Substitutions in a minibinder against the lactose/cellobiose PTS transporter subunit IIB

Target, subunit IIB from Lactobacillales: MIEAEAKTATEEAVVVAEAQLDAKTEKKVIESLAKGKENINVLVLCAGAGTSAMLANALKEGAEKYDAPITADAGAYGSHYEIMSDYDVIVLAPQVNSYYDDIKKDTDNLGIKLLATKGAEYIALTRDPEKAIEYILSEV

Starting binder, 83 residues: SAEAERELIPFVRLYLMSLSFDYIGSNYSERVIRRIDELVEERLLEVAEEVRRAVEAGGGLEEAADELSKRAAKEIVERVRSQ

Here is the predicted structure of the unmutated complex.
């Protein structure tokens, strides 16, 4: 009885330790990518259907969880002209990739990094806050 | 349940919108964007219900959403191209 309880407690401790090691390793990768970087202000643009809010929220969640130097907002294409100078990075949702060449003129003039995503890539980033943070940090 | 279906709606919308724009390609107009958005909203509840049924039958959520949304997205794009 006592031996069985000690064995079970030891196995639970190993599982907890492995989970904590995995999380610590992920944070270490993000800290390495973020080293020396000041805050990166990101604007995610969609066509107004609201999917940009989902990626912006994934970025906010990832930034909080991993202490990453990222802030993010969502917007619709067209509404960005007034506010785009406030951002370091613009991420285009797949719906608005056809405007890439038009917006690139403005982002080049303002020194803003422009990123476009394929639909499958956009889905993966939106569903995975850690991957979303790593994507931004890797691209800047 | 109604709560499970409610959580699925934003999830399925993400897949339908994103995959439809993968399939339509590049160099599309604002009219095409609006049309795809309309057709996605038209199909949204139906696709979400199909995903829910697949999950209840033992399927994986992400696998079902991807497969069913790809099928619907191809139909949506075909309608846009034929009009």
């Amino acid at each position: 009885m006592i031996e069985a309880e000690a064995k079970t407690a030891t196995e639970e401790a190993v599982v907890v330790a492995e989970a904590q090691l995995d999380a610590k390793t992920e944070k270490k990768v993000i800290e390495s990518l973020a080293k020396g970087k000041e805050n990166i202000n990101v604007l995610v643009l969609c066509a107004g259907a609201g999917t940009s809010a989902m990626l912006a929220n994934a970025l906010k969640e990832g930034a909080e969880k991993y202490d990453a130097p990222i802030t993010a907002d969502a917007g619709a294409y067209g509404s960005h002209y007034e506010i785009m100078s406030d951002y370091d990075v613009i991420v285009l949702a797949p719906q608005v990739n056809s405007y890439y060449d038009d917006i690139k003129k403005d982002t080049d003039n303002l020194g803003i990094k422009l990123l476009a995503t394929k639909g499958a890539e956009y889905i993966a980033l939106t569903r995975d806050p850690e991957k979303a943070i790593e994507y931004i940090l890797s691209e800047v | 349940s109604a709560e499970a279906e409610r959580e699925l709606i934003p999830f399925v919308r993400l897949y339908l919108m994103s995959l439809s724009f993968d399939y339509i390609g590049s160099n599309y107009s604002e009219r095409v964007i609006r049309r795809i958005d309309e057709l996605v909203e038209e199909r949204l509840l139906e696709v979400a219900e199909e995903v829910r049924r697949a999950v209840e039958a033992g399927g994986g959520l992400e696998e079902a959403a991807d497969e069913l949304s790809k099928r619907a997205a191809k139909e949506i794009v075909e309608r846009v191209r034929s009009q």

The site comprised the target's helical residues T51, M54, S98, Y99 and part of the stretch from G119 to R127, together with loop residues P94 and Q95. The binder's first helix lay across it, the following loop met target S98, the second helix reached target Y99, and the third reached target R127. All structures and outcomes described here were predicted by a model, and none was measured in an experiment.

Each step altered the baseline, meaning the best design up to that point. Step 1, P10S, scored below the starting design. In the binder's first helix, P10 had rested against target M54, whereas the serine variant could not be placed reliably on the target. Proline's nonpolar ring may have suited methionine better than a small hydroxyl side chain did, at least in this background.

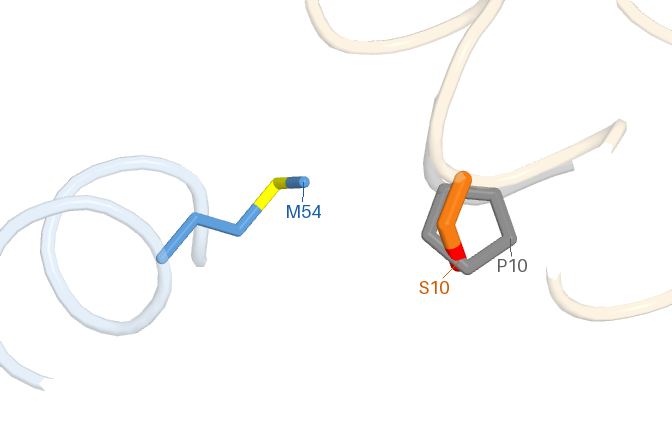
P10S beside target M54, with the old side chain in gray, the new one in orange and the target in blue. Throughout, dashed lines are the polar contacts of just the one model drawn; a bond that most other predictions lack is treated as absent in the text.

In step 2, S18Y sharply reduced predicted binding. Binder S18, also in the first helix, had sat against target G119 and I123, and no dependable complex emerged with tyrosine. Glycine lets a neighboring helix approach closely, so there was probably too little room for an aromatic ring.

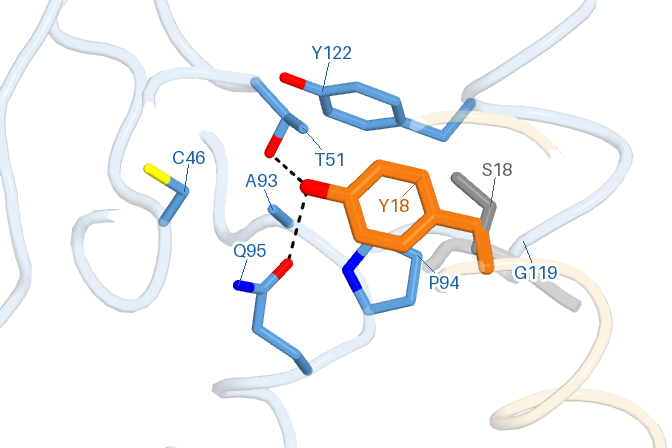
S18Y among target residues including T51, P94, Q95, G119 and Y122.

I33F, in step 3, was inferior by the score. The isoleucine had linked the binder's second helix to target Y99, and with phenylalanine the binding arrangement became uncertain. Both side chains are hydrophobic, which suggests that size or shape mattered here.

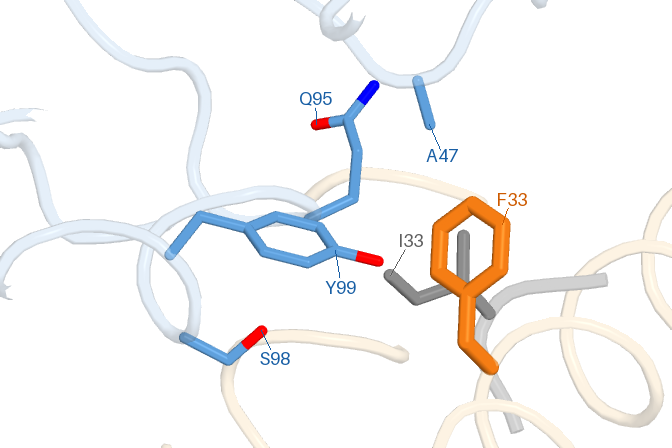
I33F with target A47, Q95, S98 and Y99.

Step 4 introduced L14T, which scored far below the baseline. From the first helix, binder L14 had nestled among target M54, Y122, I123 and T126. The variant had no trustworthy placement, plausibly because the shorter, more polar threonine could not fill this largely hydrophobic patch.

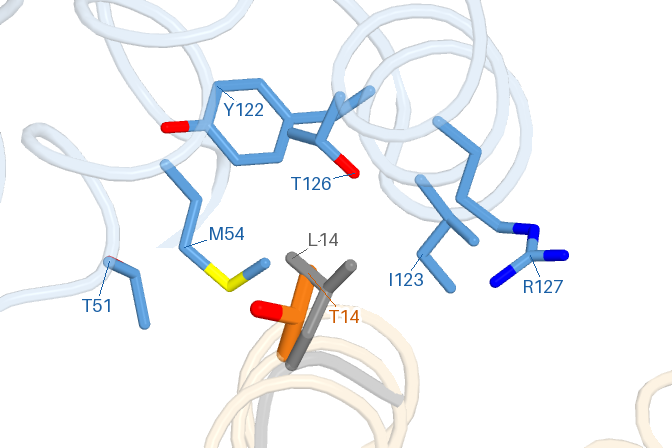
L14T surrounded by target M54, Y122, I123, T126 and their neighbors.

With N27S in step 5, predicted binding was essentially unchanged, and the substitution was not kept. The asparagine in the binder's loop had only grazed target S98, and serine made no consistent contact. There was apparently little to lose at this side chain.

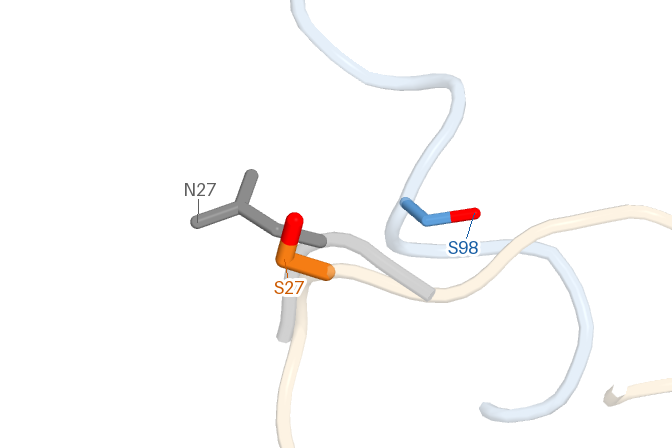
N27S and target S98.

Step 6, E30R, scored about level with the baseline and was set aside. Either residue at this second-helix position merely brushed target Y99. Such a marginal contact may explain why even reversing the charge made little difference.

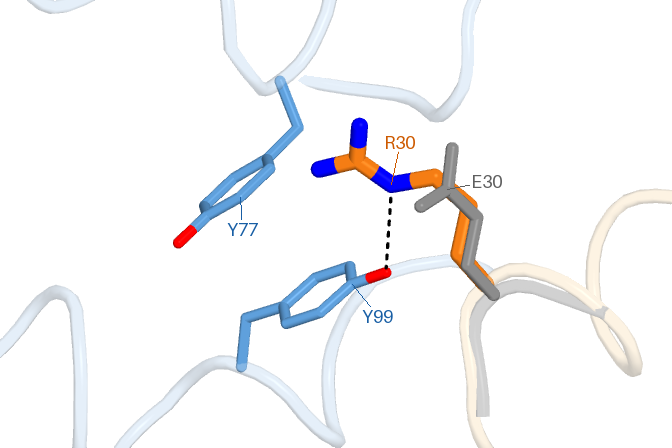
E30R with target Y77 and Y99.

In step 7, E62Y reduced predicted binding. Binder E62, in the third helix, had lain against target R127 and formed a salt bridge with it. The tyrosine variant could not be positioned with confidence. A neutral ring cannot replace the attraction between a carboxylate and arginine, making the lost charge a likely cause.

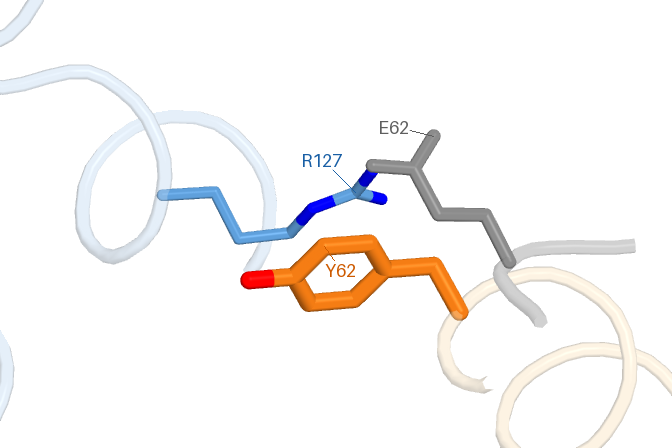
E62Y and target R127.

Step 8, F11L, scored far above the starting design and became the new baseline. Leucine leaned on target R127 from the first helix, as phenylalanine had. Elsewhere, binder L14 gained contact with target R127 and binder D22 with target K118, while binder M17 lost its contact with target T51. The smaller, nonaromatic side chain may have let the helix settle more comfortably against this end of the site.

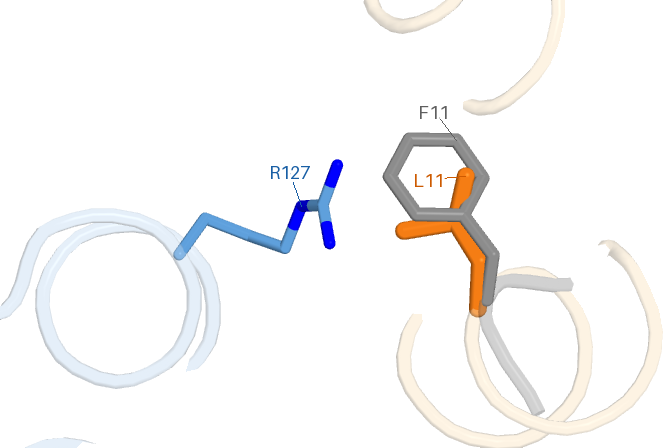
F11L and target R127.

I33H followed in step 9 and scored below the F11L baseline. Histidine gave up the packing against target Y99 and only skimmed target A47 and Q95. Hydrogen bonds also disappeared between binder D22 and the backbone of target A120, and between binder Y28 and target P94 and S98. Taken with I33F, this suggested that a branched aliphatic side chain fitted better than a ring and helped hold other parts of the interface in place.

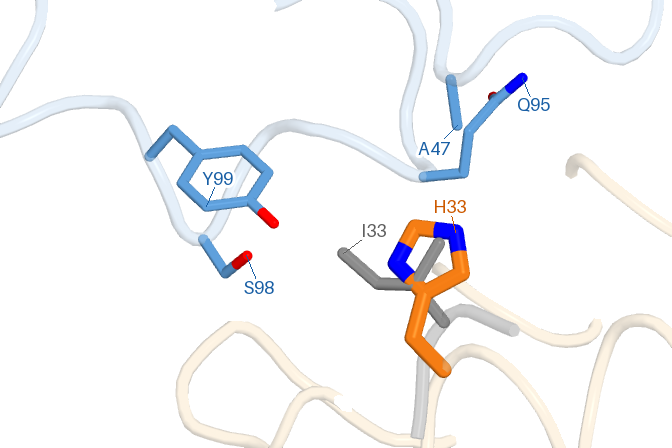
I33H with target A47, Q95, S98 and Y99.

In step 10, Y28I improved predicted binding and was carried forward alongside F11L. The tyrosine in the binder's loop had packed against target S98 and hydrogen-bonded to the backbone of target P94. Isoleucine lost those interactions but kept the hydrogen bond from its own backbone to target S98, and the backbone of binder N27 now bonded to that serine too. Removing the large ring perhaps allowed the loop's main chain to lie more favorably.

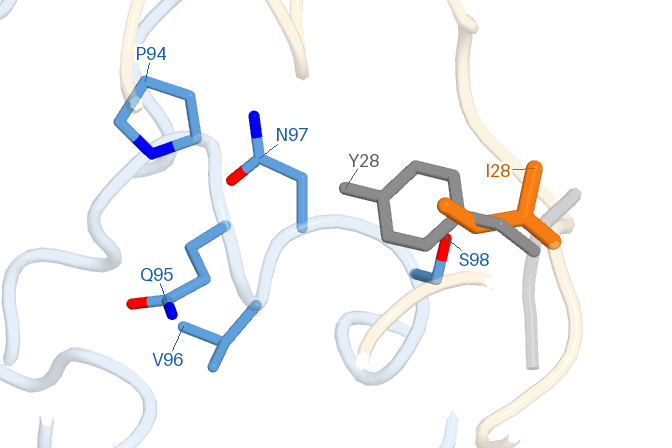
Y28I beside the target segment from P94 to S98.

Step 11 applied P10S to the F11L/Y28I baseline, leaving predicted binding about unchanged, so proline stayed. Serine preserved the contact with target M54, although binder D22 lost its hydrogen bond to the backbone of target A120. The same substitution had been harmful in step 1, so the revised interface may have been better able to absorb it.

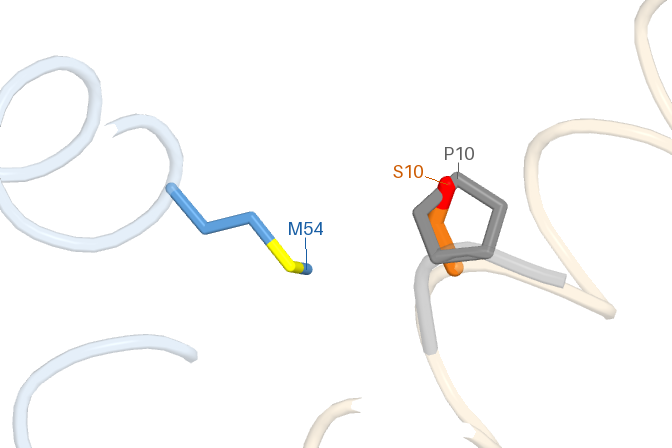
P10S and target M54.

F21V, in step 12, was inferior by the score. Valine still met target P94 and Q95 from the first helix, but the surrounding contacts shifted. Binder N27 and I28 lost their backbone hydrogen bonds to target S98, and binder I33 moved from target Y99 to Q95. New contacts, from binder R13 to target A49 and from binder E30 to target Y99, evidently did not compensate. The bulk of phenylalanine may have acted as a spacer that kept the loop and second helix aligned.

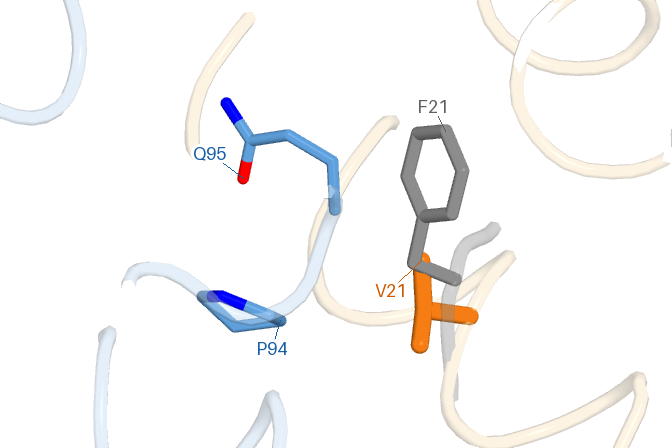
F21V with target P94 and Q95.

Step 13, L14N, greatly reduced predicted binding. In the baseline, the leucine touched target M54, Y122, I123, T126 and R127, while asparagine yielded no reliable bound structure. As with threonine, a short polar group was probably a poor match for this patch, and burying an amide is costly without hydrogen-bond partners.

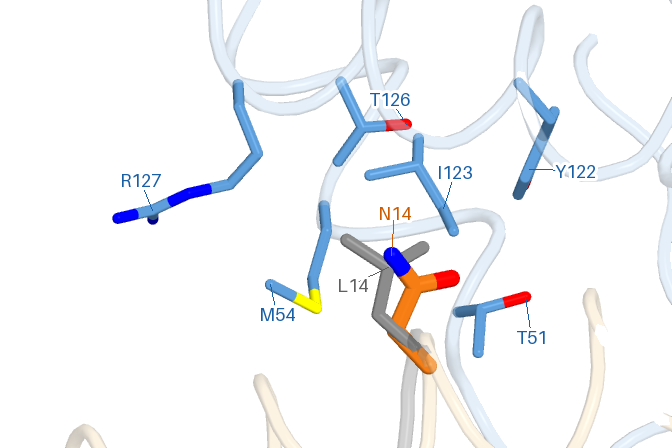
L14N overlaid on the earlier design's pose, with target T51, M54, Y122, I123, T126 and R127.

In step 14, P10V scored far below the baseline. Valine remained against target M54, as proline had been, so the contacts did not explain the drop. Since serine was tolerated in the same background, valine's branching close to the backbone is one possible cause.

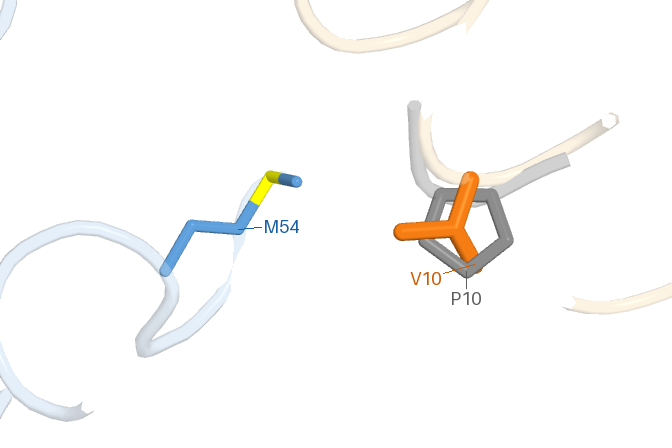
P10V and target M54.

N27G, in step 15, left predicted binding roughly unchanged and was not adopted. Glycine made the same backbone hydrogen bond to target S98 as asparagine. A main-chain interaction needs no side chain, which is consistent with the indifference of this loop position to both glycine and, earlier, serine.

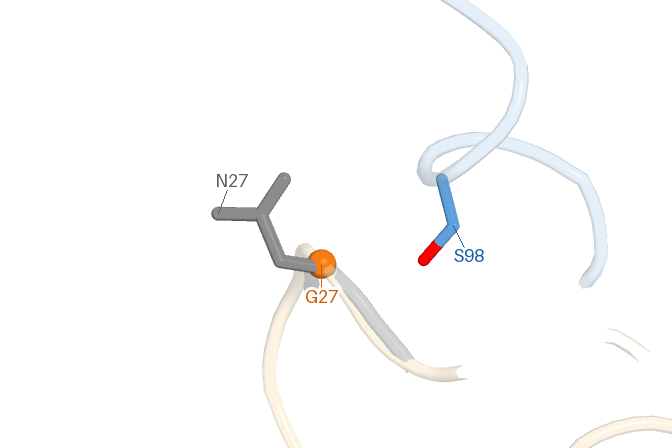
N27G and target S98.

Step 16, S18F, was far inferior by the score. The serine's fit against target G119 and I123 gave way to a complex that could not be modelled with confidence. Phenylalanine lacks tyrosine's hydroxyl yet also caused a large drop, pointing to ring bulk as the probable problem in both cases.

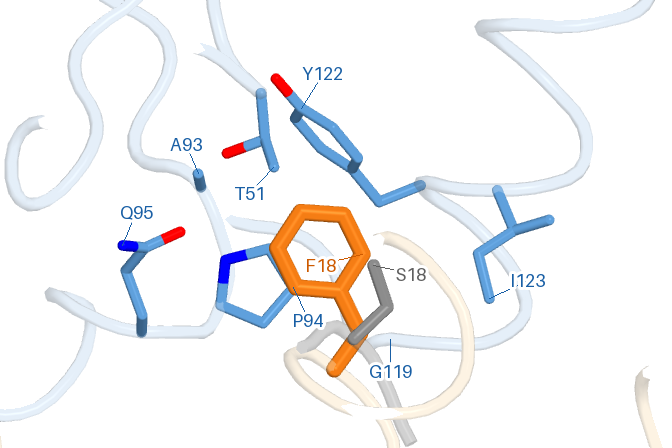
S18F among target residues including P94, Q95, G119, Y122 and I123.

In step 17, L11V scored on a par with the baseline, and leucine was retained. Valine maintained the contact with target R127. This first-helix position therefore seemed to accept either of these aliphatic side chains more readily than the original phenylalanine.

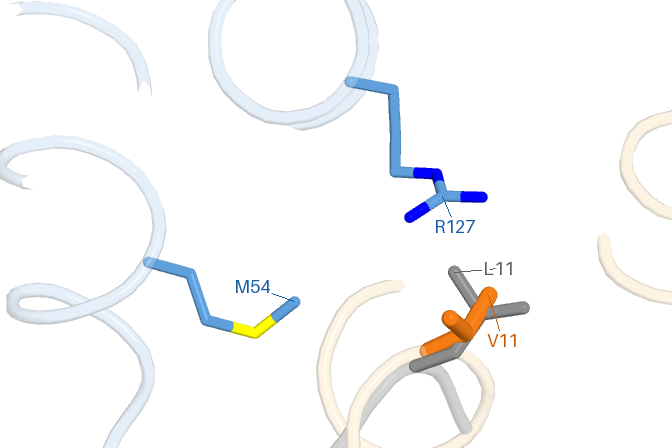
L11V with target M54 and R127.

The best design overall was F11L/Y28I, which scored far above the start and had a confidently predicted interface. Its sequence was: SAEAERELIPLVRLYLMSLSFDYIGSNISERVIRRIDELVEERLLEVAEEVRRAVEAGGGLEEAADELSKRAAKEIVERVRSQ

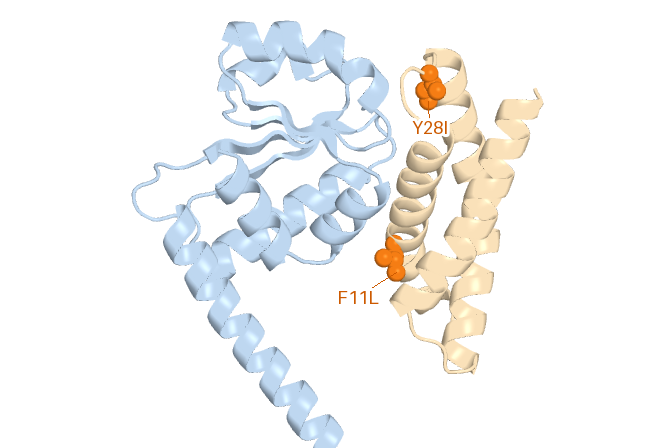
The whole final complex, with the target in pale blue, the binder in pale orange and the F11L/Y28I side chains as orange spheres.

For this target, the predictions favored an interface carried mainly by the binder's first helix. It needed a hydrophobic leucine at 14 against target M54, Y122 and I123, a small residue at 18 opposite target G119, and the large ring of F21 over target P94 and Q95. Beside target R127, leucine or valine was preferred at binder position 11, with an acidic residue at 62 supplying the salt bridge. The final model also had binder Y15 and L19 against target I123, binder M17 against target T51 and Q95, and hydrogen bonds from binder D22 to the target backbone at G119 and A120 and from binder D37 to target Q95, though these positions were never varied.

At the other end of the site, the predictions favored a loop that bonded to target S98 through its backbone, with isoleucine over tyrosine at binder position 28, and isoleucine at 33 against target Y99. Binder positions 27 and 30 tolerated the changes tried, and proline was the safest choice at 10. The changes to avoid in the binder were short polar residues at 14, aromatic rings at 11, 18 or 33, valine at 10 or 21, and tyrosine in place of the charge at 62.